Client: The target is a cupin type-2 domain-containing protein from an unclassified Nitrospirota bacterium; the binder is a nanobody, numbered sequentially along its chain.
Target sequence: MYRRLFNIKEILEKMPSQANRIVLFADEYTMASLWRLGPGEEIYPHQHPGSDDVWVVLKGEGEYWMEKDTSPCKLSEGMVALAPARHAHGVRNTGKESLVFVSMTAPQPADIEPVDGLANKAPKKK
Starting nanobody sequence: QVQLVQSGGGLVQAGGSLRLSCAASVRFNSNIDLGWYRQAPGKQRELVADISGGDIPNYADSGKGRFTISRDNAKNTVYLQMNRLKPEDTAVYYCHAMNFMYNIYYAWGQGTQVTVSS

Predicted structure:
């Protein structure tokens, strides 16, 4: 029997405050993950050749990057972001607190391809 | 290019145990997520276990309580300990690595057959 209920608050208590991802579940159709990014941390722009990626923002704020030559948009608590297959997406935590969201990718498998050269994004140094 | 090389696997009787290993060509760090997936004949690949860069393990229900994922960053290796194996655990098992920070990449291991006889 697959686990079908997940308590995000309990899971977050175990996650480090630095960039982290925990897979909630994955089956033959869908993968769902919980993401936590600390201030200034990023998910590098990428695309999924055959899958949609849906983010539901639970806490915090960031800049959401889309296709080349588009301005980044504010992504914040309560928003849902859709990256259709082959569409670039990435995010930077621009807040002072954790940026927390659930991502859902479907169908599986969701391959990942980086997307370089987004107009409004400069490389970040670690 | 990140390369993942798997070892372990094989044939085992139901109730037995196996330990799968997956060694990487790059040093693991706190930004690398590691996982084990499996694919049975005629099915799509499914998650078995995942361990974040913060060393937080997560298990699919099919192996929860029986399987343990762990990582050894000094050896650049991730492990899957599988106990109390059942015939329905028969599949090809794949390790997976993903870095989602500045230098995004992913890699799959070559696959390791696990066969559990009744």
């Amino acid at each position: 029997m697959y686990r079908r209920l997940f308590n995000i608050k309990e899971i977050l208590e175990k996650m480090p405050s630095q960039a982290n991802r925990i897979v909630l579940f994955a089956d033959e159709y869908t993968m769902a993950s919980l993401w936590r990014l600390g201030p200034g941390e990023e998910i590098y722009p990428h695309q999924h050749p055959g899958s949609d990626d849906v983010w539901v923002v639970l806490k915090g704020e960031g800049e959401y990057w889309m296709e080349k030559d588009t301005s980044p948009c504010k992504l914040s608590e309560g928003m849902v972001a859709l990256a259709p297959a082959r569409h670039a997406h990435g995010v930077r935590n621009t807040g002072k607190e954790s940026l927390v969201f659930v991502s859902m990718t479907a169908p599986q498998p969701a391959d990942i391809e980086p997307v370089d050269g987004l107009a409004n994004k400069a490389p970040k140094k670690k | 290019q990140v390369q993942l090389v798997q070892s372990g696997g094989g044939l085992v009787q139901a109730g037995g145990s196996l330990r799968l290993s997956c060694a990487a060509s790059v040093r693991f760090n706190s930004n690398i997520d590691l996982g084990w997936y499996r694919q049975a004949p005629g099915k799509q690949r499914e998650l078995v276990a995942d361990i974040s860069g913060g060393d937080i393990p997560n298990y699919a229900d099919s192996g929860k309580g029986r399987f343990t994922i762990s990582r050894d960053n000094a050896k650049n290796t991730v492990y899957l300990q599988m106990n109390r194996l059942k015939p329905e655990d028969t599949a090809v098992y794949y390790c997976h690595a993903m870095n989602f920070m500045y230098n995004i990449y992913y890699a799959w291991g070559q696959g390791t057959q696990v066969t559990v006889s009744s």
What does the site on the target look like?

Consultant: It mixes strands and loops. Strand residues N20, R21, I22 and V23 lie near W35, L37 and I43, so a positive charge sits among greasy and aromatic side chains. Around them are loop residues P16, A19, Y44 and H46, and a stretch from Q108 to P114 that includes the acidic D111. Everything said here about structure or effect is computed: the complexes are predicted models, judged at their interfaces, and no binding is measured.

Client: The first design makes two replacements, N58A in CDR2 and F100L in CDR3. What do the old residues touch, and what happens?

Consultant: Their contacts can't be stated, because the starting nanobody isn't placed reliably on the target. The pair is computed to be strongly favorable, and both replacements enter the incumbent. In the new model, A58 rests against V23, while L100 sits among W35, I43, H46 and I112 and pairs backbone to backbone with Y44. Small and greasy side chains plausibly suit these nonpolar surroundings, but the two changes come together, so neither earns the credit alone.

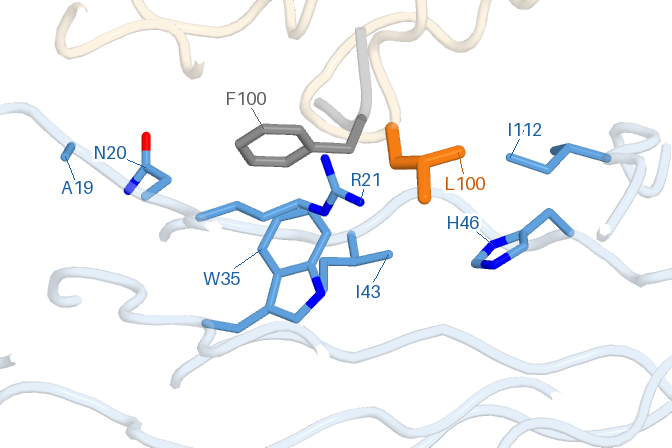
F100L, with the old side chain in gray, the new one in orange and target residues including W35, I43, H46 and I112 in blue. In every panel, a dashed line is a polar contact in that particular model; the description keeps to bonds found in a majority of the models.

Client: Next, D33Y in CDR1 with D50F in CDR2. What do those aspartates do?

Consultant: Both form salt bridges with the target's R21, and D50 also lies against V23. The double replacement is computed to be strongly unfavorable, so the incumbent stays. The model no longer gives a dependable placement, and no new contacts can be read from it. A likely reason is that two aromatic rings remove both negative charges facing R21; the design can't say which loss matters more.

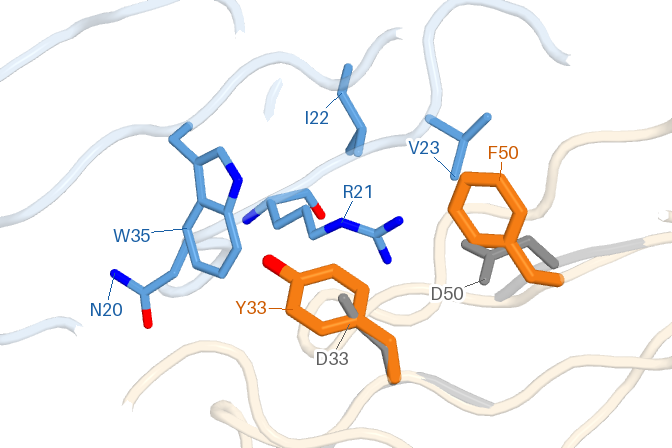
D50F and D33Y, laid onto the earlier design's pose, near target residues R21, I22, V23 and W35.

Client: Then I56Y in CDR2 together with M98W in CDR3?

Consultant: In the incumbent, I56 nestles against P16 and I22, and M98 against R21 and I112. This design is computed to be unfavorable, and neither replacement is kept. Y56 holds on to I22 but loses P16, whereas W98 adds W35 to the contacts M98 already has. N31 gains a hydrogen bond to the backbone of A19, and Y106 loses its packing on D111. Perhaps the bulkier, more polar tyrosine fits less well beside P16, but the pairing leaves the cause open.

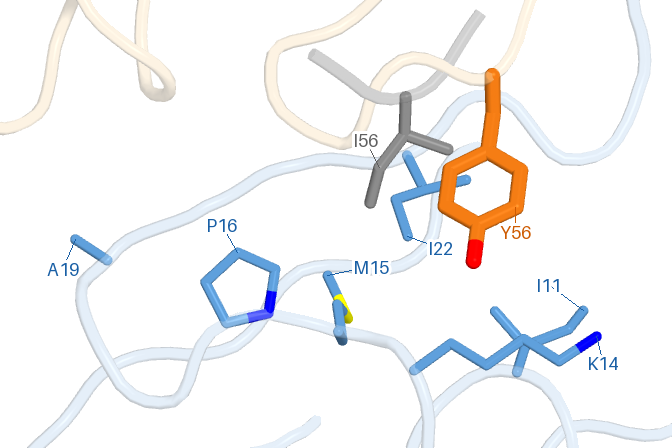
I56Y beside target residues K14, P16 and I22.

Client: What about S30M, a single replacement in CDR1?

Consultant: S30 has no steady contact with the target. The replacement is computed to be favorable, and M30 joins the incumbent. Its side chain now covers P16, and its backbone hydrogen-bonds to N20. Nearby, the side chains of N31 and S52 gain hydrogen bonds, to the backbone of A19 and to N20 respectively. The probable gain is a long, greasy side chain meeting a proline where a short polar one reaches nothing.

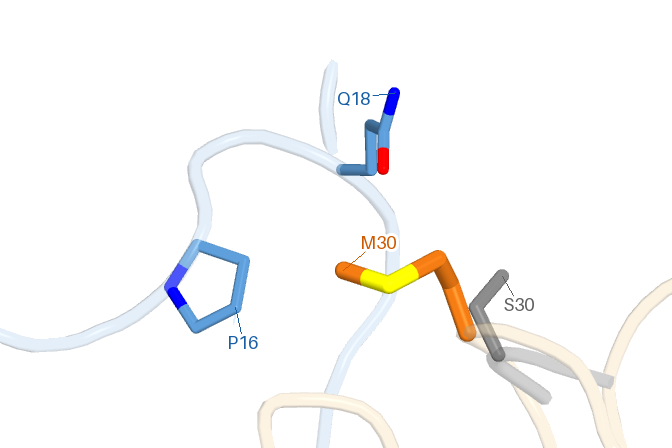
S30M beside target residues P16 and Q18.

Client: D50 comes up again, this time alone, as D50T. What is at stake?

Consultant: The salt bridge with R21 and the contact with V23. D50T is computed to be unfavorable, so D50 remains. T50 still touches V23, but it carries no charge to answer R21, which is the likeliest reason. M98 also loses its contact with R21, and Y106 its hydrogen bond to D111.

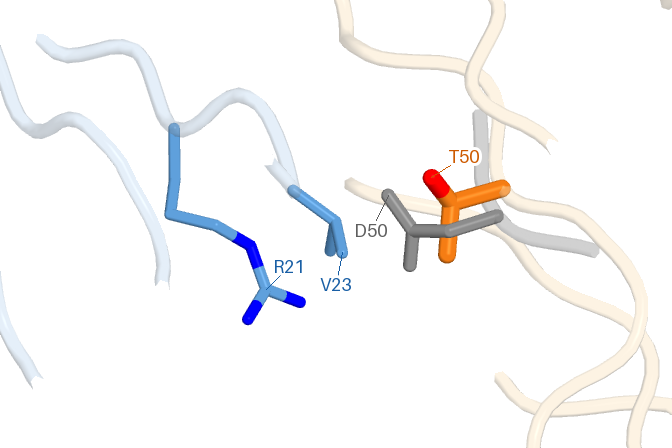
D50T beside target residues R21 and V23.

Client: And D33Q in CDR1 with S52Q in CDR2?

Consultant: D33 is the other salt-bridge partner of R21, and S52 hydrogen-bonds to N20. Together the replacements are computed to be strongly unfavorable, and the incumbent is unchanged. Again the nanobody has no trustworthy placement, so the new glutamines can't be assigned contacts. Glutamine is polar but neutral, so losing the charge at 33 may contribute, as may the extra length at 52. Nothing here separates them.

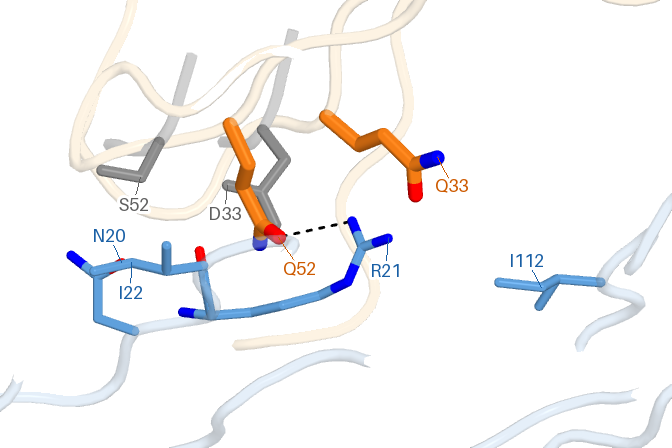
S52Q and D33Q near target residues N20, R21 and I22.

Client: Now CDR3, with M101F. What does the methionine touch?

Consultant: M101 sits against A19 and W35. Its replacement is computed to be favorable, and F101 enters the incumbent. The ring keeps both neighbors and adds N20, L37 and I43, although M98 loses its firm contact with I112. A flat aromatic side chain seems well matched to this largely greasy pocket.

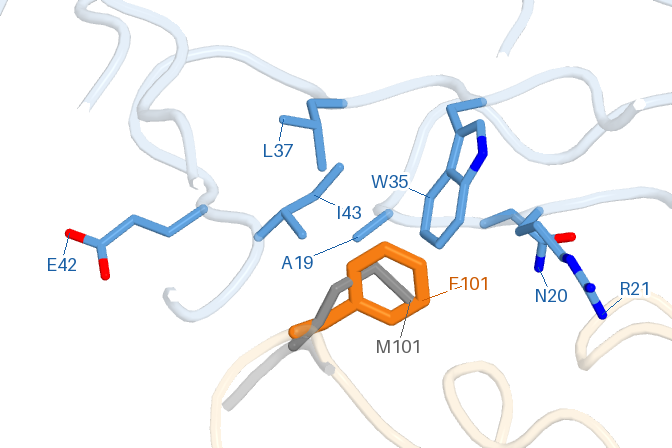
M101F among target residues A19, N20, W35, L37 and I43.

Client: How does I56L in CDR2 fare?

Consultant: I56 now lies against K14 and I22. Exchanging it for leucine is computed to be neutral, so the incumbent keeps isoleucine. L56 retains both contacts and adds M15, while Y37 of the nanobody reaches the target's M31. The two side chains are similar in size and greasiness, which probably explains the small effect.

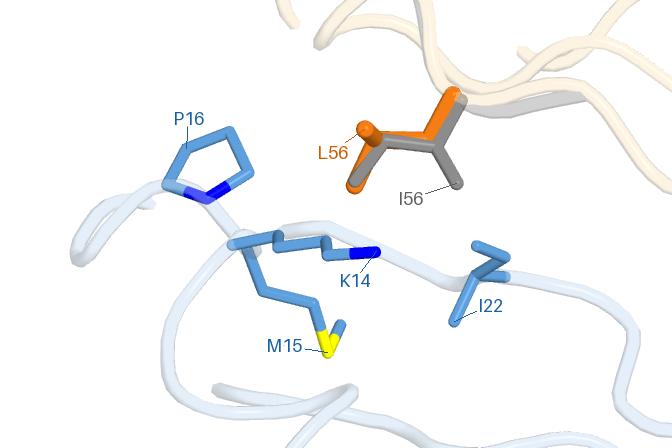
I56L beside target residues K14, M15, P16 and I22.

Client: D50E preserves the negative charge. Does that suit R21?

Consultant: D50 bridges to R21 and touches V23, and E50 is modelled doing both. Even so, the replacement is computed to be unfavorable, and D50 stays. L47 even gains a contact with V23, so the listed contacts don't account for the result. The longer side chain may fit less comfortably, but that is only a guess. Charge alone, at least, doesn't appear to be enough here.

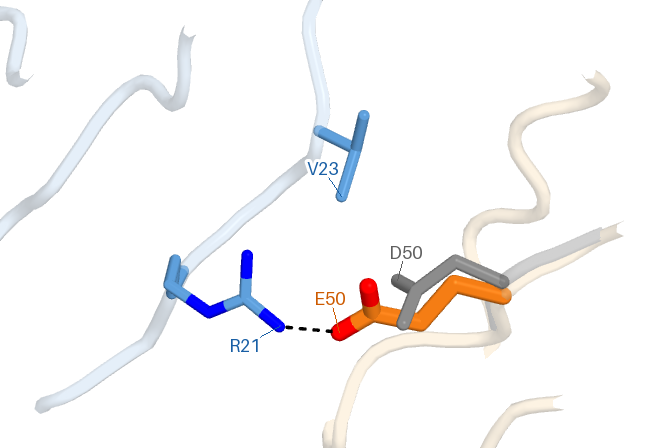
D50E beside target residues R21 and V23.

Client: Next is M98F in CDR3.

Consultant: M98 makes only slight contact with R21 and I112 in the current incumbent. The replacement is computed to be neutral and isn't carried forward. F98 touches R21, W35 and I112 more fully, yet the prediction doesn't improve. The contacts don't show why the added surface brings no benefit.

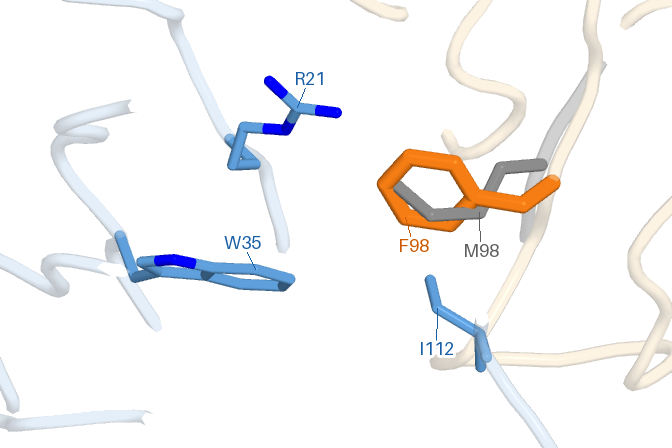
M98F beside target residues R21, W35 and I112.

Client: What about Y106D, at the far end of CDR3?

Consultant: Y106 hydrogen-bonds to D111 and leans on both D111 and I112. Its replacement is computed to be neutral, and the tyrosine stays. D106 keeps just a faint touch on I112, M98 regains contact there, and D50 loses its salt bridge with R21. An acid facing the acidic D111 looks unpromising, so the lack of a penalty suggests that Y106 contributes little to the prediction.

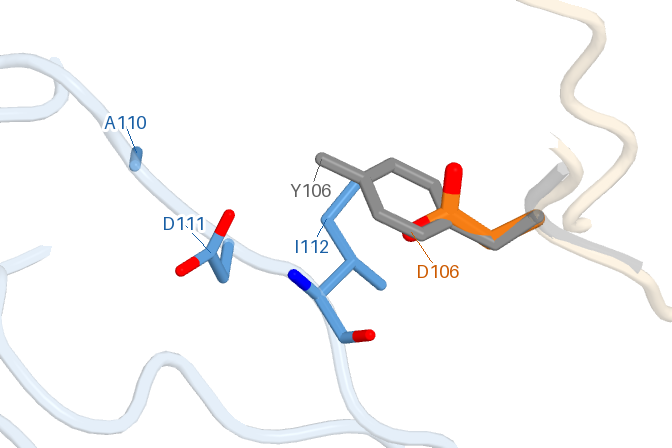
Y106D beside target residues A110, D111 and I112.

Client: And I104W, also in CDR3?

Consultant: I104 sits against Y44 and P114. The change to tryptophan is computed to be neutral, leaving the incumbent as it is. W104 meets the same two residues, while S52 and Y106 lose their hydrogen bonds to N20 and D111. This edge apparently tolerates a much larger greasy side chain without rewarding it.

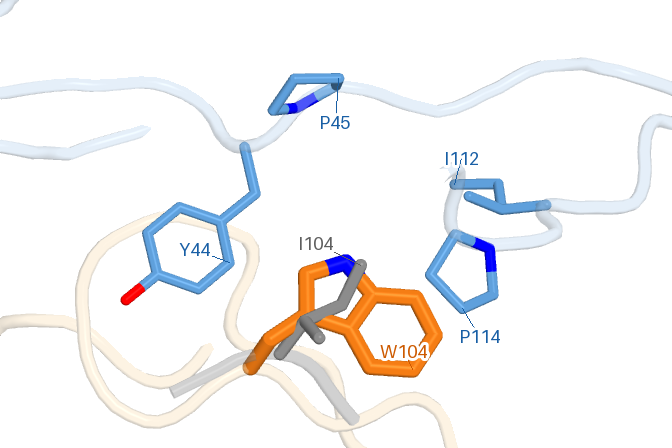
I104W beside target residues Y44, P45, I112 and P114.

Client: Position 101 returns with F101E. What does the phenylalanine hold?

Consultant: A19, N20, W35, L37 and I43. F101E is computed to be strongly unfavorable, and F101 remains. E101 keeps only A19. Hydrogen bonds from M30 to N20 and from N31 to A19 disappear, as does the packing of Q44 on P109. A charged side chain is a poor match for a greasy pocket, which is the likely cause.

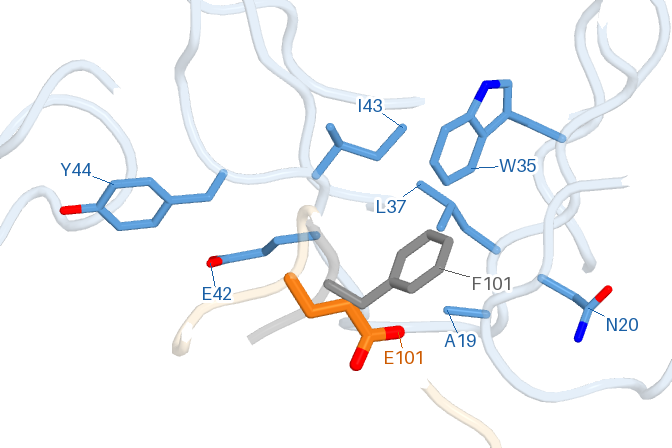
F101E near target residues A19, W35, L37 and I43.

Client: M98V makes the same CDR3 position smaller. What follows?

Consultant: M98 lightly touches R21 and I112. Valine there is computed to be unfavorable, so M98 stays. V98 grazes I112 alone, and S52 loses its hydrogen bond to N20, though Y102 picks up E41. The shorter side chain probably reaches too little of the target.

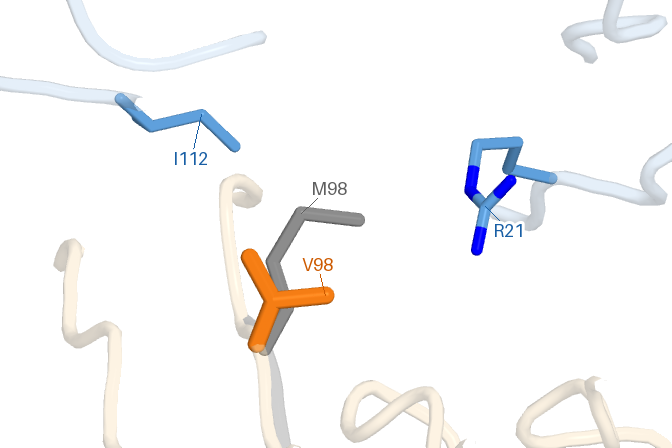
M98V beside target residues R21 and I112.

Client: Then I104V and Y106D together?

Consultant: I104 lies on Y44 and P114; Y106 contacts I112 and both packs on and hydrogen-bonds to D111. The pair is computed to be neutral, and neither replacement is adopted. V104 retains both of its neighbors, D106 only brushes I112, M98 gains I112, and S52 loses N20. Valine is greasy like isoleucine, which may be why the edge accepts it.

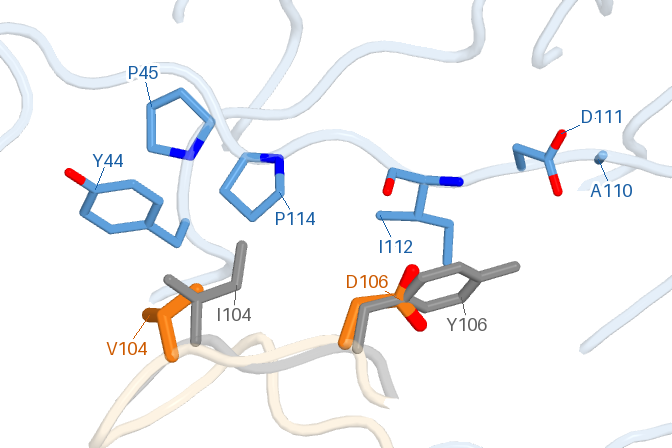
I104V and Y106D near target residues Y44, D111, I112 and P114.

Client: And G54M in CDR2 with I104M in CDR3?

Consultant: G54 only skims P16 and N20, while I104 covers Y44 and P114. This design is computed to be unfavorable, and the incumbent stands. M54 packs against P16 and M104 keeps both old contacts, but S52 loses its hydrogen bond to N20. The contacts don't settle the reason, nor which replacement is responsible.

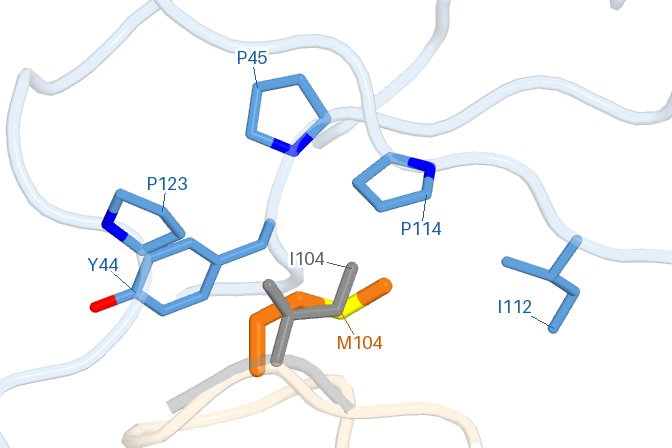
I104M beside target residues Y44, P45, I112 and P114.

Client: Which design finishes as the overall best?

Consultant: The one carrying S30M, N58A, F100L and M101F, computed to be strongly favorable against the start.
Final nanobody sequence: QVQLVQSGGGLVQAGGSLRLSCAASVRFNMNIDLGWYRQAPGKQRELVADISGGDIPAYADSGKGRFTISRDNAKNTVYLQMNRLKPEDTAVYYCHAMNLFYNIYYAWGQGTQVTVSS

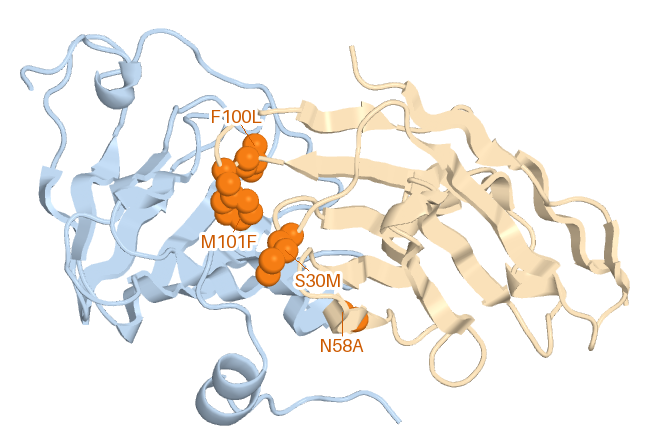
The whole final complex, with the target in pale blue, the nanobody in pale orange and the side chains changed from the start as orange spheres.

Client: So what does this target want from a binder?

Consultant: The predictions favor a greasy CDR3 center with acids beside it. Position 101 wants a large aromatic side chain for A19, W35, L37 and I43; a charge there is heavily penalized. L100 and A58 suit their nonpolar neighbors, though they were only tested together.

Facing R21, aspartate is favored at 50: threonine, which lacks the charge, and glutamate, which is longer, both do worse. D33 also bridges to R21 and looks worth keeping, but its replacements always came with others. The same caution applies to S52, which bonds to N20.

At 30, a long greasy side chain over P16 is favored over serine. At 56, isoleucine and leucine serve equally, while tyrosine is doubtful. Position 98 accepts methionine or phenylalanine, but valine appears too small. Positions 104 and 106 are more forgiving: tryptophan at 104 and aspartate at 106 change little, and methionine at 104 is unresolved. Above all, avoid giving up the acids facing R21 or putting charge into the pocket around W35.